Biochemist: The target is a bacterial RNA polymerase sigma factor 70 region 4 type 2 domain-containing protein: MSILPTRTSFNQSASGVLAELKKGDTEKRNEFVWIHQERFYAIALLATDHPETAEQLCITAFQNAFASLRQINPKQLGLPIWDWLAQFIVGACADHHSQYSEASPPPPQLDPSVDGSAQMDWETTVILGTQRVRRCLSSLSPEQQKVFILRHQMSLDYDQIASVLNQTPETIMAWLYRARVQIVKCLGRG

The starting design is a 64-residue minibinder: MEFIRRLDRALRRIIEKAEPLIDAAENGTMTPEERAKFERVQEIMDELFRELLNALRYVSRRRR

A model of the two together, with the target as the first chain:
């Protein structure tokens, strides 16, 4: 029943894609990274607001995904490919947050004011289909933009979004509720 | 944009029912029962927003 998600869910279950990756030549794995890297990077950037950290989280997530190929659970063969793949970037973000929680100060990060070109432009990250939606996204708070994008563009569930943003699921649901109300008001104005 | 207006009316009815739950969520005082109700509201909104975003993509292509 994985044929309803976005653009690639039809007859390509995780099992077919995983079998190709397990055969394992470097070219197939590089192609897989090429296909998915922008979504991973967008999620990691929303989680950290730091381009170099986001890049490292993507690398770690793909490494963990490929390492897991030797231990694929047969019950996972029926999942859509994104359901399997997303857990690795979500996990990398969650591990990052627990590493930089209360025990130590965060490391120095790129300051957007020092190098604005290094920060991902939210308008270029949003690939939702109309300029009206993109313009309405600009009326949201940064937190509301993040949860809306993670839910509606990246197809993460509330617990995954909570892990990515280091928040409770209740906070995520509240932010998303407010974002949706604002988007409807904005779209209604034309 | 009559389709958009119909979705807006459906969402407004949902908003009236969700308002008491959102305050509890923001204050961190939500009971498990209230959380379950709020999750159901969010699932309905997920479906409505999926349809809304698809409809807006279709209208945008045709307006040229």

Where do they meet?

Structural biologist: Two binder helices lie against a mostly helical site, where hydrophobic side chains sit among charged ones such as Arg151, Glu170, Arg178 and Arg180. Residues numbered above 100 are the target's; the others we discuss are the binder's. All structures and binding outcomes here are computed, not measured. Each variant is built on the best design so far, the incumbent, and replaces it only if predicted to be better.

Biochemist: Tell me what Leu53Phe does to affinity for the target.

Structural biologist: It leaves predicted affinity about unchanged. This helix 2 position keeps His152 and exchanges Val133 for Phe148, apparently an even trade.

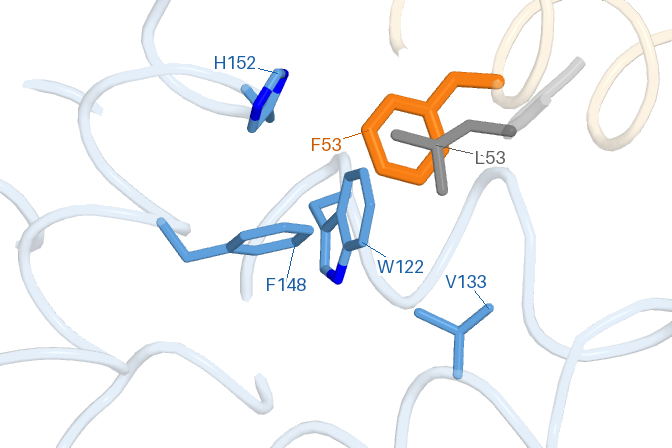
Leu53Phe, with the old side chain gray, the new one orange, and target residues including Val133, Phe148 and His152 blue. Each close-up shows one of several predicted models, with close polar atoms joined by dashes; only those that persist from model to model count as bonds in the text.

Biochemist: Would Gln42His with Leu53Gln make the binder better?

Structural biologist: Probably not; it looks unchanged. On helix 2, His42 adds packing against Leu176 and Tyr177, while Gln53 swaps hydrophobic contacts for a hydrogen bond to the His152 backbone. A gain and a loss may cancel.

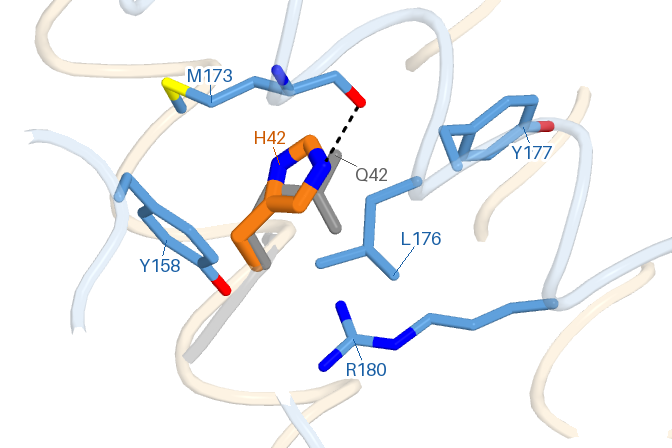
Gln42His beside target Tyr158, Met173, Leu176 and Tyr177.

Biochemist: Does Glu19Asn do anything to binding at all?

Structural biologist: Not really, it's predicted to be neutral. Glu19, on helix 1, only grazes Tyr177; asparagine hydrogen-bonds to it, without evident benefit.

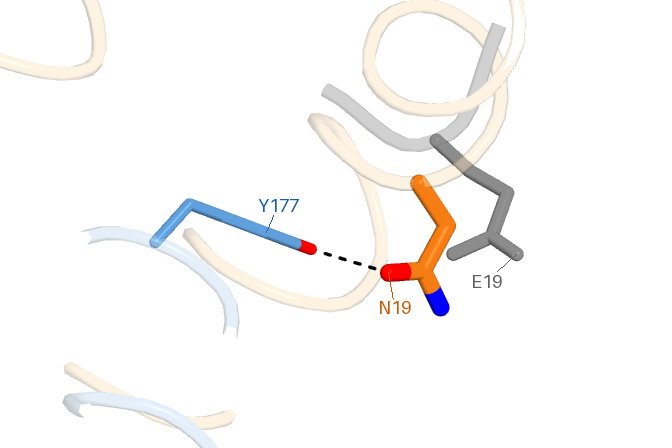
Glu19Asn beside target Tyr177.

Biochemist: Is the variant with Arg35Lys and Asp46Ile worth synthesizing for tighter binding?

Structural biologist: No, it's predicted to bind far worse. In the incumbent's helix 2, Arg35 pairs with Glu170, while Asp46 forms salt bridges with Arg151 and Arg180 and hydrogen-bonds to Tyr158. The variant cannot be placed reliably on the target. I suspect the lost carboxylate, since lysine keeps the positive charge, but neither edit is isolated.

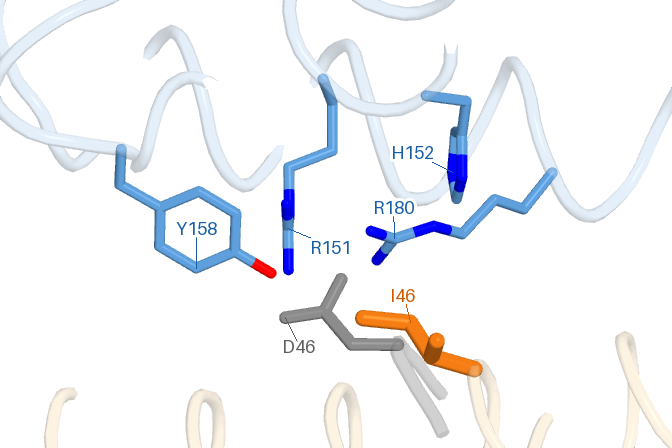
Asp46Ile among target Arg151, His152, Tyr158 and Arg180.

Biochemist: Tell me what Ile22Val does to affinity.

Structural biologist: It raises predicted affinity, so Val22 enters the incumbent. This smaller helix 1 residue keeps Tyr177 and Arg178 but leaves Ala174, and Leu52 now reaches Leu187. Perhaps the helices settle better, though the local contacts offer no clear explanation.

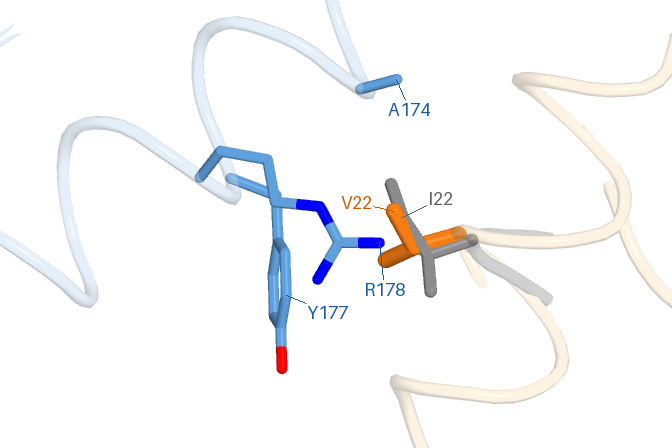
Ile22Val beside target Ala174, Tyr177 and Arg178.

Biochemist: Would Phe49Leu improve the binder?

Structural biologist: Probably not; it looks worse. From helix 2, Phe49 spans Phe148, His152, Arg180, Ile183 and Val184. Leucine loses Ile183 and Val184, suggesting that it underfills this pocket.

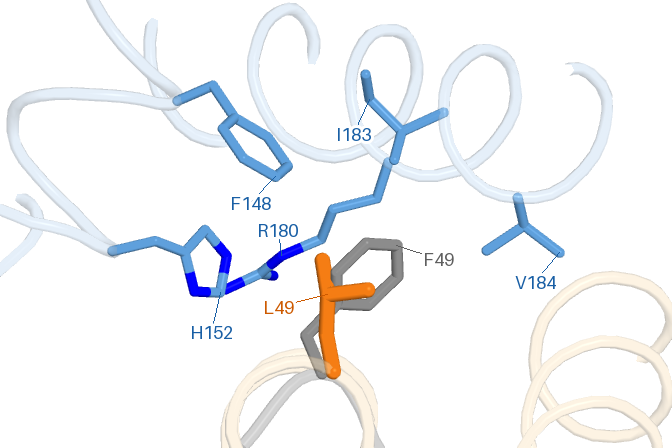
Phe49Leu among target Phe148, His152, Arg180, Ile183 and Val184.

Biochemist: Does Ala25Val with Phe38Lys affect binding at all?

Structural biologist: Yes, it greatly weakens predicted binding. Val25, on helix 1, rests against Glu170. On helix 2, Phe38 covers Met173, Ala174 and Tyr177, whereas lysine keeps only Met173. A charge on that nonpolar patch is plausibly costly, although Val25 may contribute.

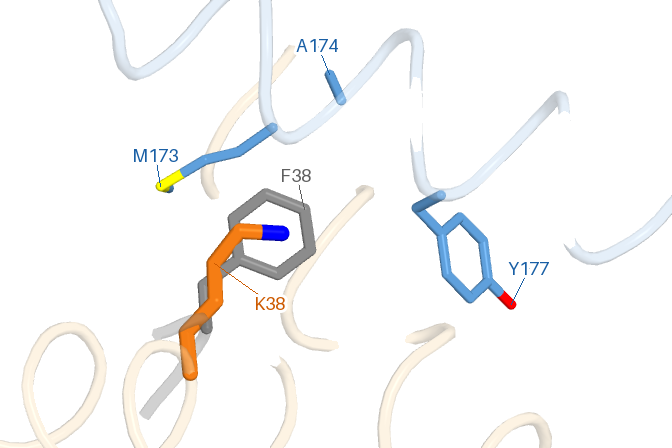
Phe38Lys beside target Met173, Ala174 and Tyr177.

Biochemist: Is Val22Leu with Arg57Met worth making?

Structural biologist: No, it's expected to bind worse. Leu22 keeps Tyr177 but loses Arg178, and the incumbent's salt bridge from Glu19 to Arg178 disappears. On helix 2, Met57 gives up only a glancing contact with Gly129. Leucine's shape may fit poorly, but the edits aren't separated.

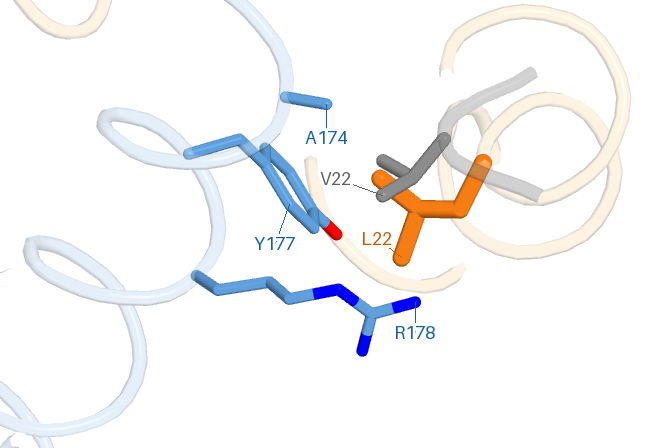
Val22Leu beside target Ala174, Tyr177 and Arg178.

Biochemist: Tell me what Val22Phe with Ser60Leu does to affinity.

Structural biologist: It lowers predicted affinity sharply. Phe22 adds contact with Ala174, but Phe38 loses it, and Asp23 loses its salt bridge to Arg178. Late in helix 2, Leu60 drops serine's faint contact with Thr130. The new ring may crowd its neighbours, though either edit could be responsible.

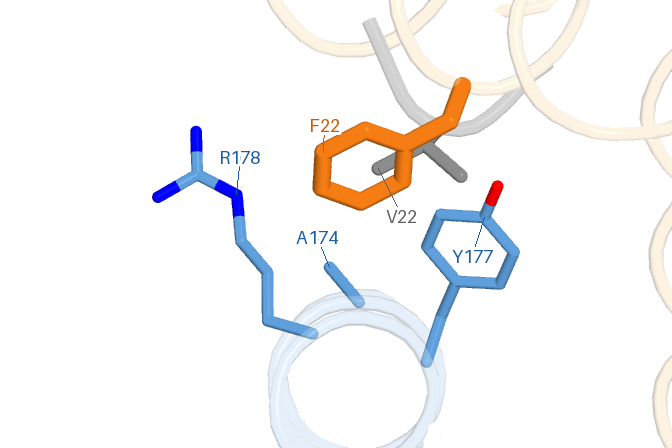
Val22Phe beside target Ala174, Tyr177 and Arg178.

Biochemist: Would Glu19Leu make the binder better?

Structural biologist: Probably not; it looks worse. In this incumbent, Glu19 hydrogen-bonds to Tyr177 and pairs with Arg178. Leucine does neither and merely brushes Tyr177.

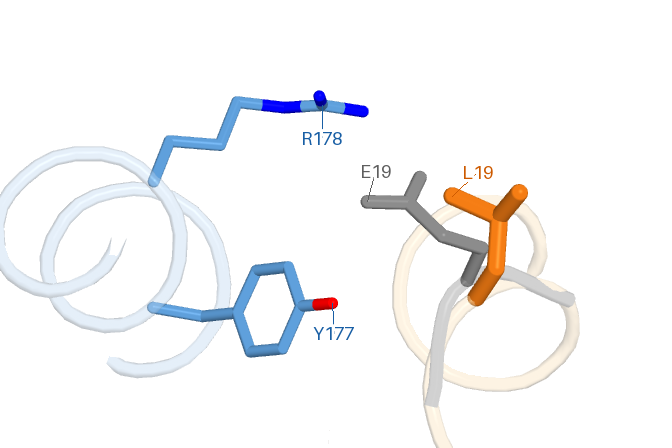
Glu19Leu beside target Tyr177 and Arg178.

Biochemist: Does Arg35Ala do anything to binding?

Structural biologist: Yes, it's predicted to weaken it. Arginine lies against Glu170 and complements its charge, while the short, neutral alanine holds no lasting contact. That pairing appears useful.

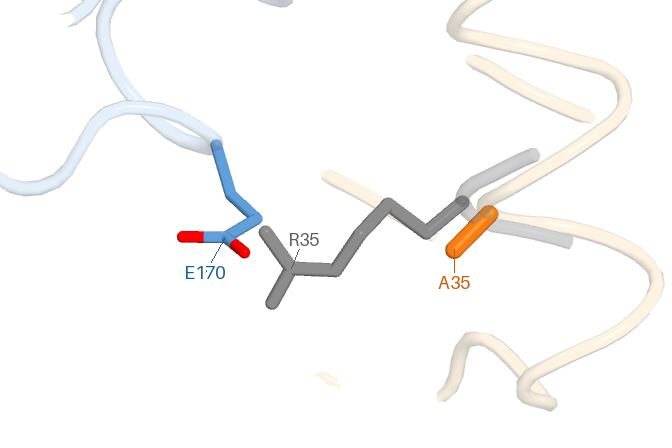
Arg35Ala near target Glu170.

Biochemist: Is the Glu19Met variant worth synthesizing?

Structural biologist: No, modelled binding is worse. Methionine lies against Tyr177 but forfeits the hydrogen bond and the Arg178 salt bridge. As with leucine, a hydrophobic side chain seems a poor substitute for a polar one here.

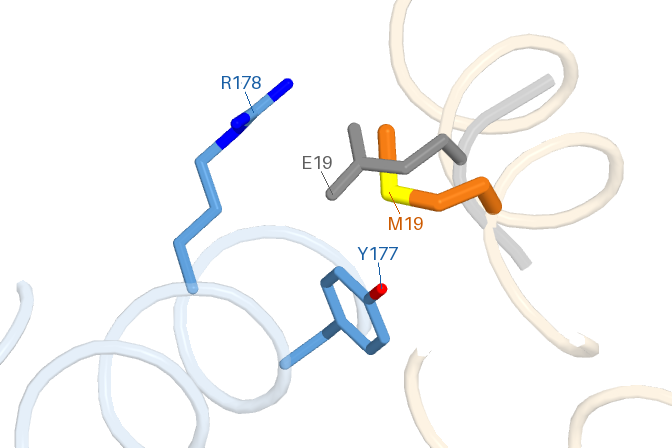
Glu19Met beside target Tyr177 and Arg178.

Biochemist: Tell me what Gln42Met does to affinity.

Structural biologist: It raises computed affinity, and Met42 joins Val22 in the incumbent. Methionine gives up hydrogen bonds to Arg180 and the Met173 backbone, but extends the packing from Tyr158 and Met173 to Leu176 and Tyr177. A flexible, nonpolar chain probably suits this largely hydrophobic recess. Histidine reaches the same residues without a net gain, but it is more polar and comes with another edit.

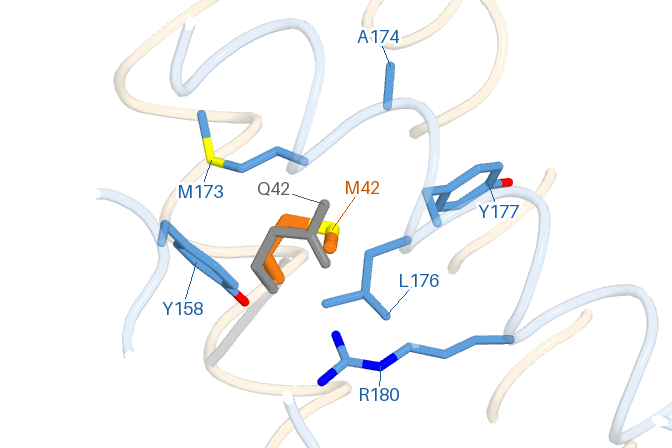
Gln42Met among target Tyr158, Met173, Leu176, Tyr177 and Arg180.

Biochemist: Would Phe38Leu make the binder better?

Structural biologist: Probably not; it looks unchanged. Leucine loses Ala174 and Tyr177 but stays on Met173, so a nonpolar contact there may suffice.

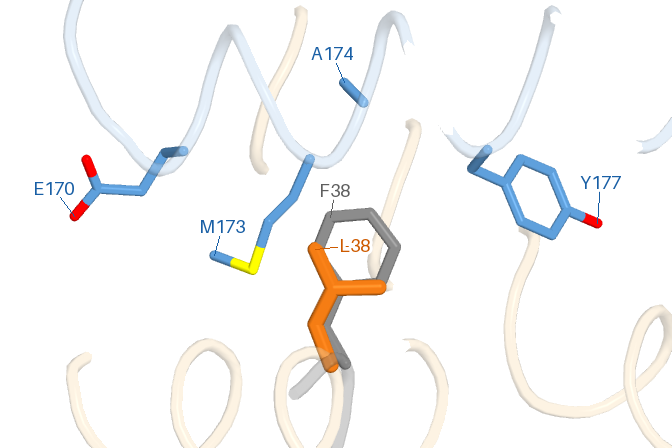
Phe38Leu beside target Met173, Ala174 and Tyr177.

Biochemist: Does Glu19Arg with Glu43Arg change binding at all?

Structural biologist: Yes, it strengthens predicted binding, and both edits enter the incumbent. Glu43, on helix 2, has no stable partner; Arg43 forms a salt bridge with Asp157 and leans on Tyr158, despite the nearby positive Arg151. Arg19 loses glutamate's polar bonds and only skims Tyr177, while Ile15 gains contact with that tyrosine. Arg43 is a tempting explanation, but the credit belongs to the pair.

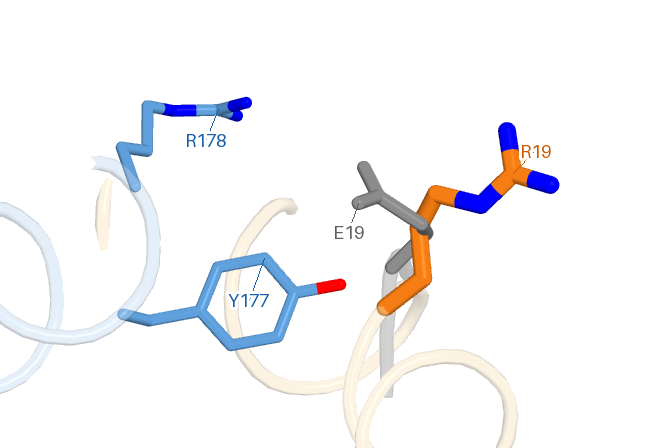
Glu19Arg beside target Tyr177 and Arg178.

Biochemist: Is Phe38Tyr worth making if I want tighter binding?

Structural biologist: No, it's predicted to bind worse. Tyrosine keeps Met173 but loses Ala174, and Arg43 parts from Asp157. Since leucine loses Ala174 harmlessly, the added hydroxyl's polarity or bulk is the likelier problem.

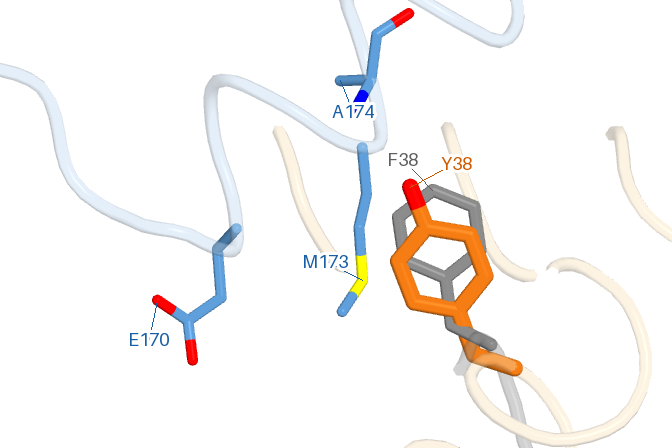
Phe38Tyr beside target Glu170, Met173 and Ala174.

Biochemist: Tell me what Leu11Pro does to affinity.

Structural biologist: It lowers predicted affinity. Position 11 still touches Val184, but Arg12 and Ile15 no longer do, and the Arg43 bridge to Asp157 goes. Proline lacks a backbone amide hydrogen and probably distorts helix 1.

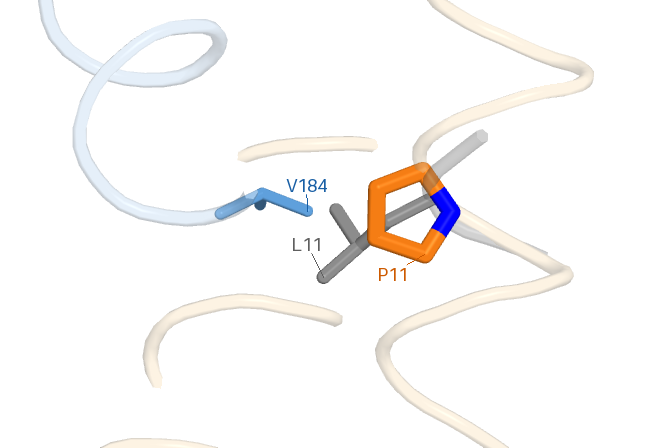
Leu11Pro beside target Val184.

Biochemist: Which design is best overall?

Structural biologist: The one carrying Glu19Arg, Ile22Val, Gln42Met and Glu43Arg, which has a confidently modelled interface and is predicted to bind far better than the start: MEFIRRLDRALRRIIEKARPLVDAAENGTMTPEERAKFERVMRIMDELFRELLNALRYVSRRRR

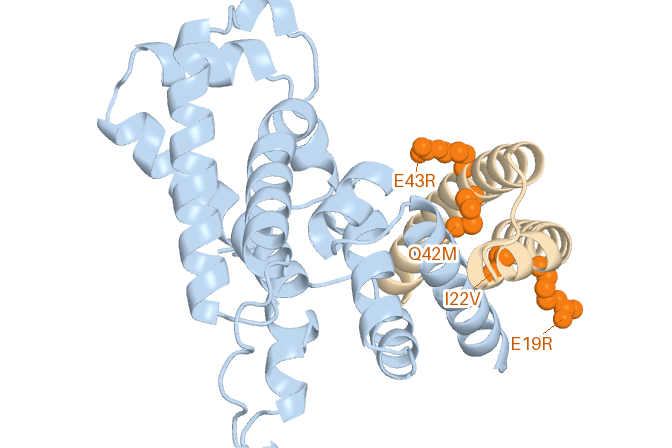
The final complex, with the target pale blue, the binder pale orange and side chains that differ from the start as orange spheres.

Biochemist: So what does this target want from a binder?

Structural biologist: The predictions favor a hydrophobic face on helix 2: a large ring at 49 reaching Ile183 and Val184, methionine at 42 against Leu176 and Tyr177, and phenylalanine or leucine at 38 on Met173. Around it they favor complementary charges, with Arg35 at Glu170 and, judging only from paired edits, Asp46 at Arg151 and Arg180 and Arg43 at Asp157. On helix 1 they favor compact valine at 22, with Leu11 and Ile15 lying against Val184.

They argue against proline at 11, hydrophobic residues at 19, a smaller side chain at 49 and tyrosine at 38. Less certainly, because other edits accompany them, they also discourage lysine at 38, bulk at 22 and removing the acid at 46.